# Side-chain swaps in a nanobody against a Myxococcota glyoxalase-family protein

The starting design was a 113-residue nanobody (VHH) that sat against the strands and neighbouring loops of a glyoxalase/fosfomycin resistance/dioxygenase domain-containing protein from Myxococcota. All structures and changes in binding reported here were computed, not measured.

Target sequence: MKVTRIVPLHVVDRIEPVLPFWCEAMGFSVVVEVPHDDAKGFVLLARDGEEIMLQTAASVRADLGDLEPFPTSLLYVNVASLDEVLAALPPGTKPVVGPRKTFYGADEVFVRDPAGTLVGFAQHTE

Starting binder: EVQLVESGGGVVQPGGSLRLSCVASRINYRLFFTAWYRQTPGNQRDWLATIFGDISKTYADSVKGRFTVSRDNAKNTVYLQMNSLRPEDTALYYCRDRLYDYWGQGTLVTVSS

A model of the two together, with the target as the first chain:
């Protein structure tokens, strides 16, 4: 199994009030912006080749559903092979979301680790 | 293996325009999530613009209003339209596929009088 990138995703109530910390103070740039309802629903922040995602709780709920407990953060883990991830999951691990194919061409599965952390594994396909 | 190929670079006078193109080496590899960068010698690559499908276009402040990113789905091509070019826009320009992190080889843009 090859992990190619890990990007933390921070779940927030609203993105706009958080941006001054990351952009003005910490020097990140908003390099992707996706609306949800009449506001920012998702942003990808980047600096020095490193990335952080912010997503509103409303946008996460629309994408992933009403999760219990609802996440305040998750890890988005890019892998070369999602099938290898699924084969390696400990017995009794049930996906919380997926496996699914997204409109942007990724195969994804979301699981919880034993500490309850939500982890999204993604294989980007052609 | 997919390679991205940039084209459309060249020499242009200040105030001029160029259109850069980005294509994939394989005909069936869809460019859906693509970003443009530029690099001057001795510096890191600077992000310029991102196009995410039909959902969003995002621009760096340094190029907002002068540069436009677009996608032609039928030609599977991403463009960077560069207007009102300045000498400081002189750089090697790259496209990047954000789904697999493929890069192109770059196309040189020189803005000089």

Residues are numbered sequentially along each chain, without an antibody scheme. The binder's CDR2 lay along target V31 to V34, hydrogen bonding to that strand's backbone, while binder F32 and F52 rested against target F103 and Y104. CDR3 formed salt bridges with target R5 and E51 and reached the tail around target H124. Each candidate was built on the best design so far, called the reference, and compared with it. All swaps were in the binder.

## 1. T58K and L99Y

In CDR2, T58 touched target V31 and V32 and hydrogen bonded to the backbone of target E33. In CDR3, L99 leaned on target H124. With T58K and L99Y, interaction with the target was predicted to be favoured, and this candidate became the reference.

K58 formed a salt bridge with target E33 and extended its packing to target V30. Y99 stayed against target H124 and added a hydrogen bond to the backbone of target Y104. Either swap may have helped, since each combined nonpolar packing with a new polar contact.

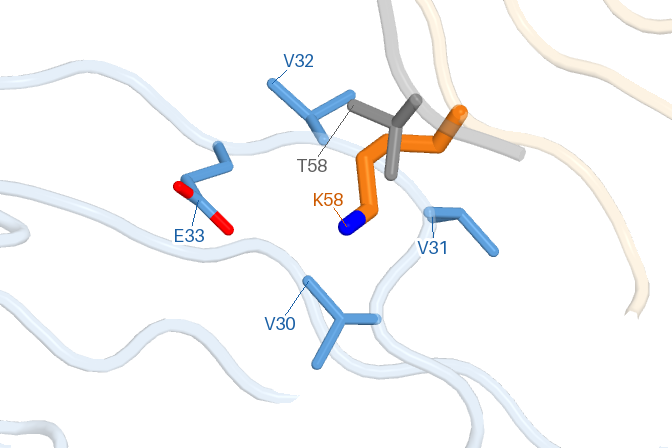
T58K beside target V30, V31, V32 and E33, with the old side chain gray, the new one orange and target residues blue. Each close-up shows one of several predicted models, with close polar atoms joined by dashes; some don't hold up in repeat predictions, and the text doesn't count them.

## 2. N28Q and R30K

Both CDR1 residues, N28 and R30, only grazed target E126. In the presence of N28Q and R30K, modelled binding appeared greatly diminished. No reliable bound arrangement emerged, and the faint original contacts did not explain so large a loss.

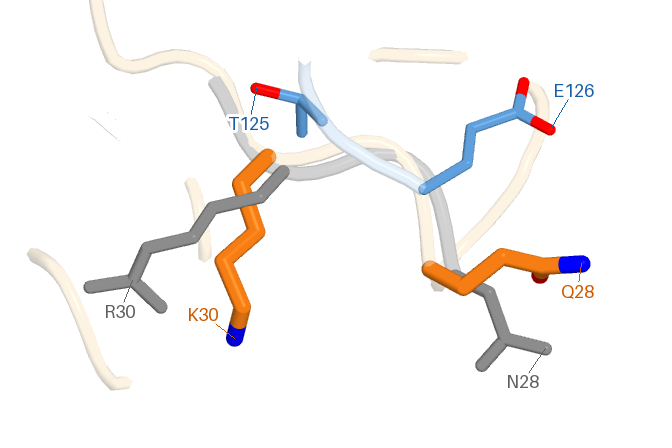
R30K and N28Q with target T125 and E126.

## 3. I55N and D101N

I55 in CDR2 nestled against target V34 and F103, and D101 in CDR3 paired with target R5. The candidate carrying I55N and D101N was predicted to bind far less strongly. It could not be placed with confidence. Making a hydrophobic contact polar and neutralising a salt-bridge partner were both plausible costs.

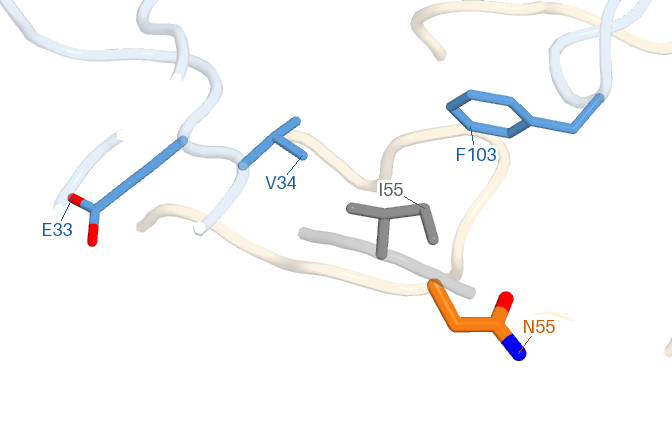
I55N overlaid on the reference pose, with target E33, V34 and F103.

## 4. N28A, Y29F and F33W

Within CDR1, N28 brushed target E126, Y29 had no consistent partner, and F33 pressed against target V32 and L44. When N28A, Y29F and F33W were introduced, predicted affinity fell sharply. The binding geometry became uncertain. Tryptophan may have been too bulky at position 33, although its effect was not isolated.

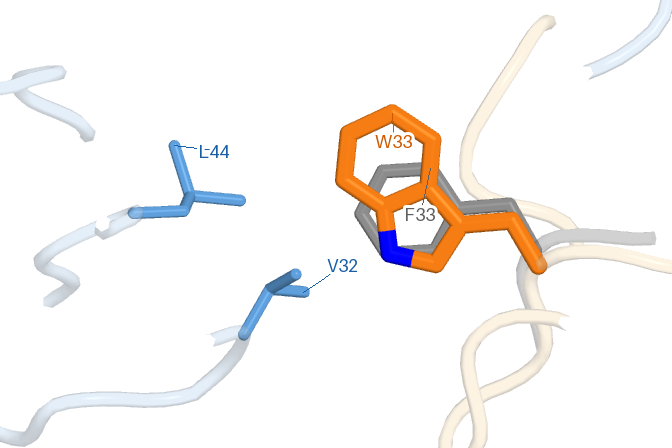
F33W with target V32 and L44.

## 5. F32L and R98W

F32 in CDR1 touched target Y104. R98 in CDR3 formed a salt bridge with target E51 but lay against the like-charged target R5. For F32L with R98W, binding was expected to rise, and both swaps were carried forward.

W98 spread across target R5, L44, E51, M53, Y76 and N78, with a hydrogen bond to E51 and a backbone hydrogen bond to R5. Binder R96 now paired with target E51, and binder Y29 and R30 engaged target H124. L32 only skimmed the loop around target Y104. Filling a broad pocket with an indole while relieving charge repulsion was the likeliest benefit, but the swaps were not tested apart.

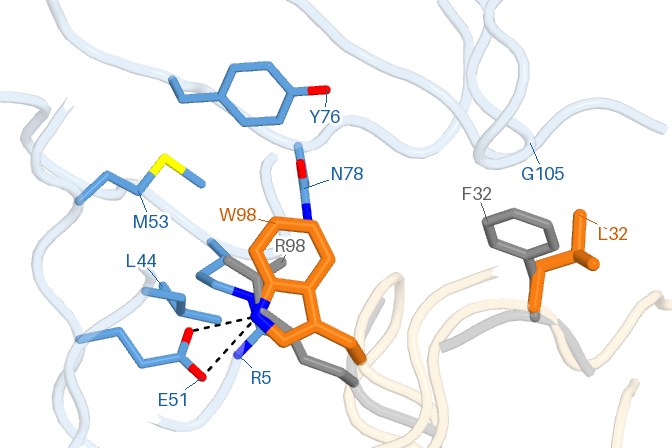
R98W and F32L with target R5, L44, E51, M53, Y76, N78 and G105.

## 6. R26K and F52Y

R26 in CDR1 had no stable contact in this reference, whereas F52 in CDR2 sat among target V32, V34, F103 and Y104. R26K and F52Y put computed binding far below the reference. No trustworthy complex resulted, leaving it unclear whether the added hydroxyl or the lost guanidinium group mattered.

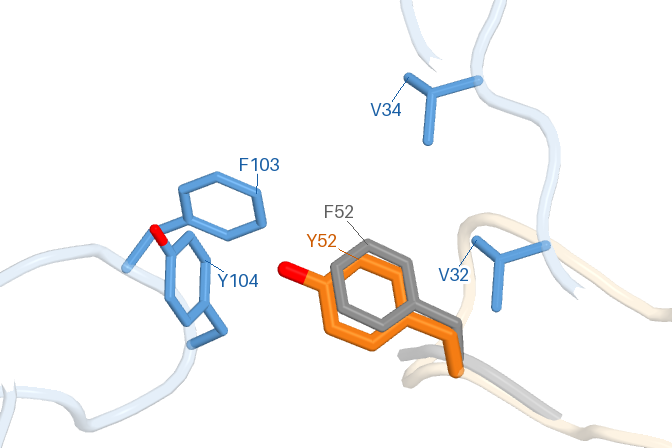
F52Y with target V32, V34, F103 and Y104.

## 7. K58T and W98Y

K58 lay along target V30 to V32 and paired with target E33, while W98 filled the pocket around target M53. Under K58T and W98Y, interaction was predicted to be strongly disfavoured.

T58 lacked the salt bridge, and Y98 retained packing only with target L44 and E51, without tryptophan's hydrogen bonds. The smaller ring probably filled the pocket less well, though the lost charge pair could also have contributed.

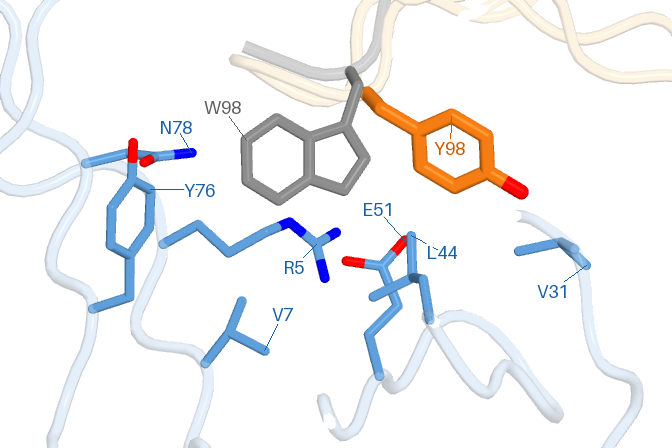
W98Y with target R5, V7, V31, L44, E51, Y76 and N78.

## 8. Y29L, F52Y and D101H

Y29 rested on target H124, F52 occupied the hydrophobic patch around target V34, and D101 paired with target R5. With Y29L, F52Y and D101H present, modelled binding appeared much weaker. The candidate had no dependable pose. As in candidate 3, losing the acid at position 101 was one possible cause.

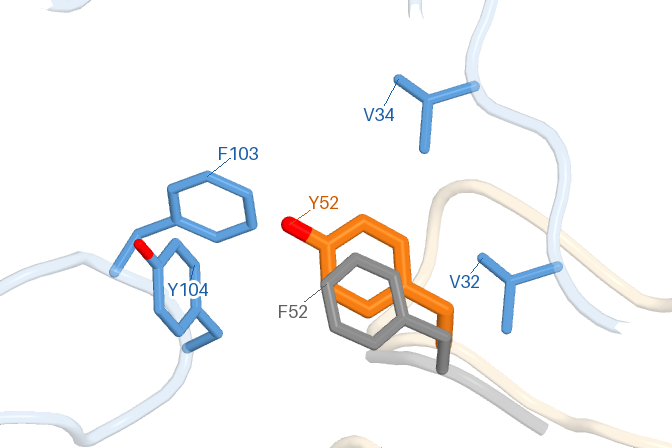
F52Y with target V32, V34, F103 and Y104.

## 9. L32F, F52Y and Y100S

L32 scarcely reached target F103 to G105, and F52 contacted target V32, V34, F103 and Y104. Y100 in CDR3 touched target T4, A80 and H124, hydrogen bonding to the histidine's backbone. The candidate with L32F, F52Y and Y100S was predicted to bind far more strongly and became the reference.

The restored F32 packed against target F103 and Y104, while Y52 kept its partners except target F103. S100 made little contact, but W98 now reached target V7, and Y99 gained packing and a hydrogen bond with target Y76. A smaller residue at 100 may have let its neighbours settle more deeply, although credit could not be divided. Y52, also present in candidates 6 and 8, was evidently tolerated in this setting.

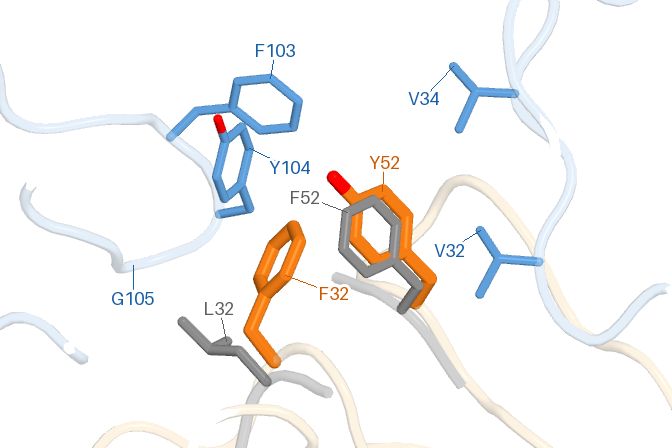
F52Y and L32F with target V32, V34, F103, Y104 and G105.

## 10. R30M, F32D and D101F

R30 made a backbone hydrogen bond with target H124, and F32 lay against target F103 and Y104. D101 now paired with target K2 and touched target T4. When R30M, F32D and D101F went in, predicted affinity dropped steeply. No convincing placement was found. A charge facing aromatic rings and a ring replacing a salt-bridge partner were both likely mismatches.

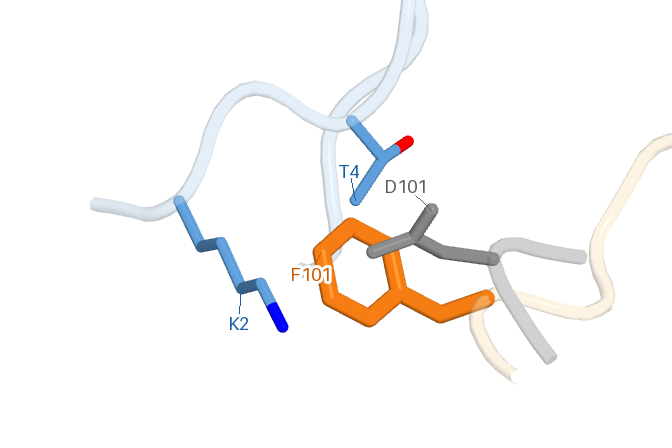
D101F overlaid on the reference pose, with target K2 and T4.

## 11. Y29V, F32M and I55H

Y29 contacted target H124, while F32 and I55 both met target F103. For Y29V, F32M and I55H, binding was expected to fall substantially. The pose was unresolved, but losing aromatic rings and putting polar histidine beside target V34 may have loosened the packing.

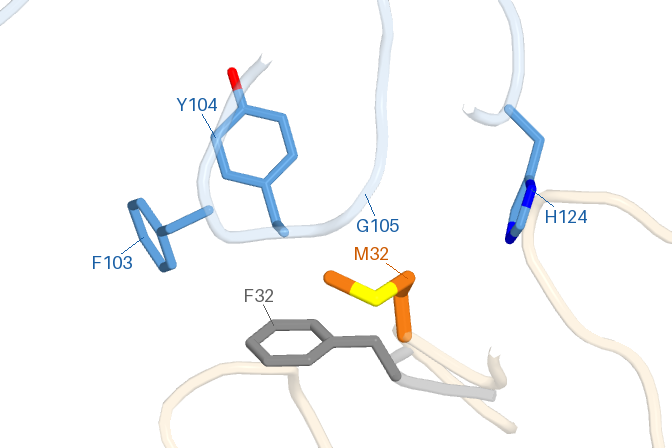
F32M overlaid on the reference pose, with target F103, Y104, G105 and H124.

## 12. F32W, Y52A and Y99N

F32, Y52 and Y99 all touched target Y104, and Y99 also reached target Y76, N78, A106 and H124. F32W, Y52A and Y99N left computed binding far below the reference. No reliable complex formed, perhaps because the aromatic cluster around target Y104 had been dismantled.

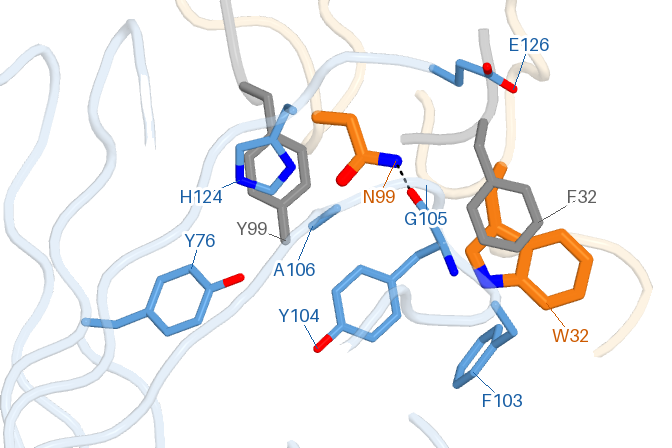
Y99N and F32W with target Y76, F103, Y104, G105, A106, H124 and E126.

## 13. Y99S and D101P

Y99 hydrogen bonded to target Y76, and D101 paired with target K2. Under Y99S and D101P, interaction was predicted to be heavily disfavoured. The binder's position was uncertain. Serine was probably too short to stand in for tyrosine, while proline removed a charge and may have distorted CDR3.

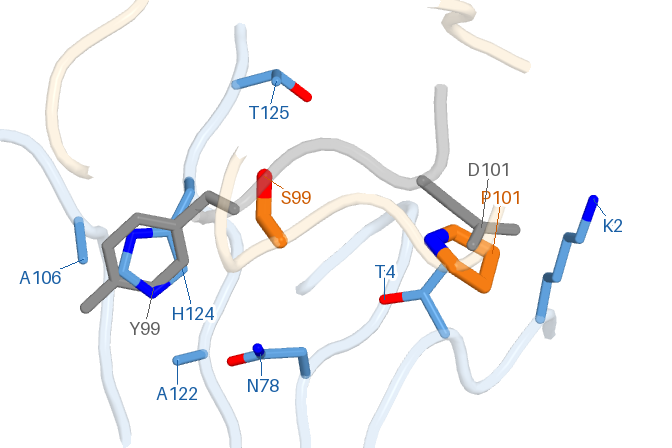
Y99S and D101P with target K2, T4, N78, A106, A122, H124 and T125.

## 14. W98L and Y99N

W98 and Y99 covered adjoining strand surfaces, both touching target Y76 and N78. In the presence of W98L and Y99N, modelled binding appeared severely reduced. New contacts could not be assigned with confidence, but the smaller side chains presumably left much of that surface uncovered.

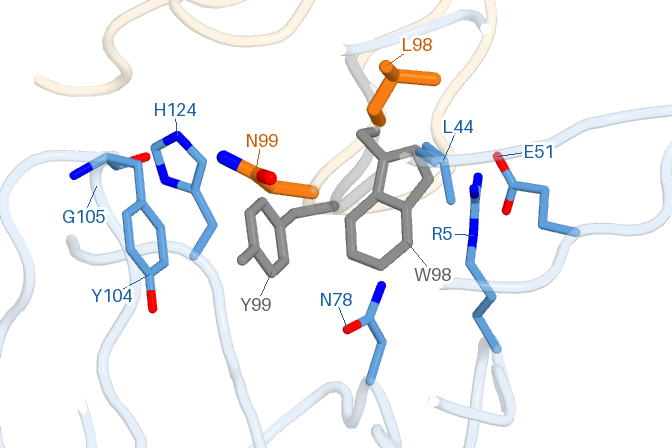
Y99N and W98L overlaid on the reference pose, with target R5, L44, E51, N78, Y104, G105 and H124.

## 15. F33N and D97S

F33 sat against target V32 and L44, while D97 in CDR3 only brushed target H124. The candidate with F33N and D97S was predicted to bind much less strongly. It lacked a credible pose. Asparagine probably suited the aliphatic patch poorly, and an effect of D97S on loop shape could not be excluded.

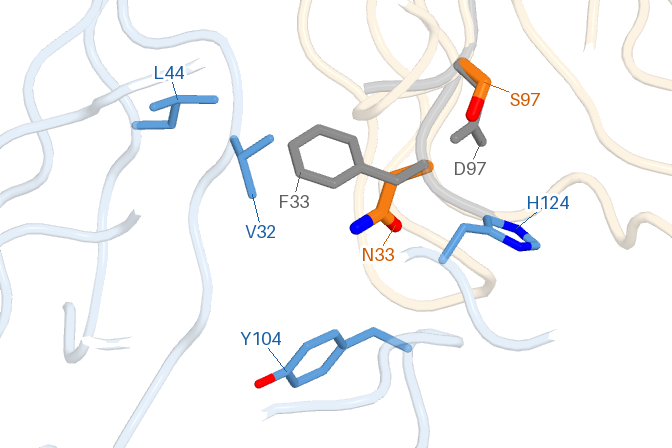
F33N and D97S overlaid on the reference pose, with target V32, L44, Y104 and H124.

## 16. F33L and S100D

F33 spanned target V32 and L44, and S100 lightly touched target R5. When F33L and S100D were introduced, predicted affinity fell markedly.

L33 hardly reached target V32, and D100 merely grazed target H124. Binder Y99 lost its hydrogen bond to target Y76, and binder D101 its salt bridge with target K2. Leucine may have underfilled its site, or the added acid may have shifted CDR3.

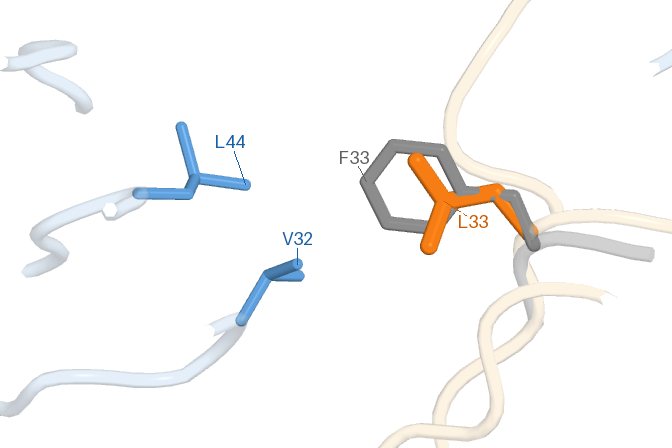
F33L with target V32 and L44.

## 17. D97F and S100R

D97 and S100 made only marginal contact, with target H124 and R5 respectively. For D97F with S100R, binding was expected to fall greatly. No pose was dependable. Repulsion between the new arginine and target R5 was conceivable, but the old contacts did not explain the loss.

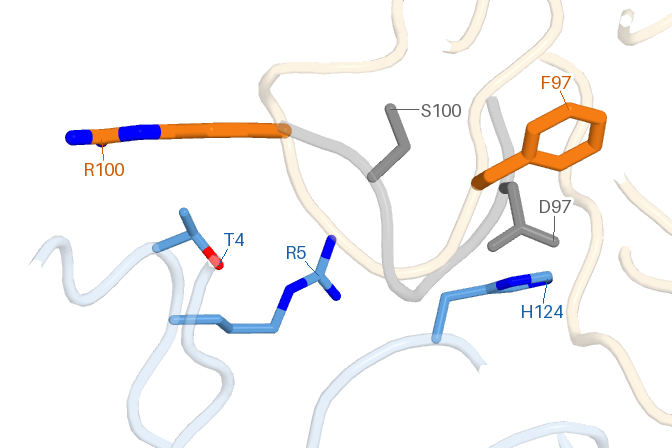
S100R and D97F overlaid on the reference pose, with target T4, R5 and H124.

## 18. R26Y and F32L

In this reference R26 formed a salt bridge with target E126, and F32 rested on target F103 and Y104. R26Y and F32L took computed binding far below the reference.

Y26 touched target E126 without a charge pair, and L32 had no lasting contact. Binder W98 and Y99 also lost contact with target V7 and Y76, respectively. Leucine again seemed a poor fit at 32, suggesting that candidate 5 had improved despite it, although the lost salt bridge may also have mattered here.

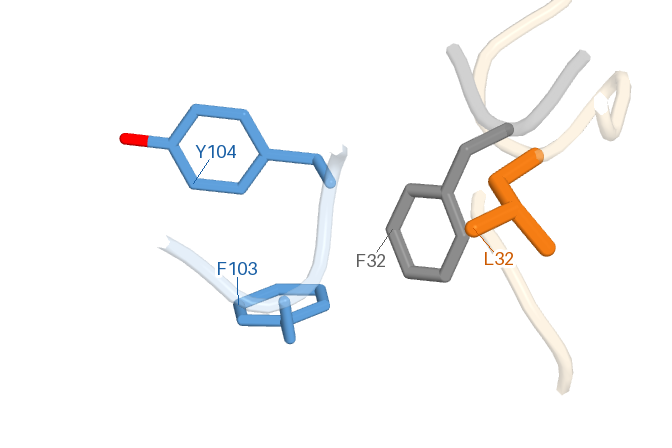
F32L with target F103 and Y104.

## The resulting design and the target's preferences

Candidate 9 was the best overall, with a confidently modelled interface and far better predicted binding than the start. It carried F52Y, T58K, R98W, L99Y and Y100S.

Final binder: EVQLVESGGGVVQPGGSLRLSCVASRINYRLFFTAWYRQTPGNQRDWLATIYGDISKKYADSVKGRFTVSRDNAKNTVYLQMNSLRPEDTALYYCRDWYSDYWGQGTLVTVSS

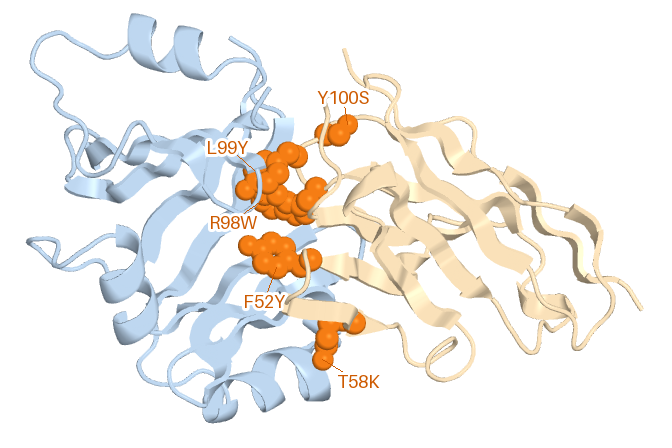
The whole final complex, with the target pale blue, the binder pale orange and side chains that differ from the start as orange spheres.

Because swaps always came in groups, preferences at single positions remained inferences. The predictions favoured large aromatics at the centre of CDR3: tryptophan at 98 for the pocket lined by target V7, L44, E51 and M53, and tyrosine at 99 to pack and hydrogen bond with target Y76. Beside them, a small neutral serine at 100 accompanied the best result.

They also favoured a hydrophobic face of binder F32, F33, I55 and an aromatic at 52, set against target V32, V34, L44, F103 and Y104. Complementary charges lined the edges, with binder K58, D101 and R26 meeting target E33, K2 and E126, respectively.

The predictions disfavoured candidates that shrank binder W98 or Y99, replaced F33, put polar residues on the hydrophobic face, removed the acid at 101 or placed a charge at 100. Candidates altering the lightly contacting binder N28 or D97 also fared poorly, so sparse contact was no assurance that a position was free to change.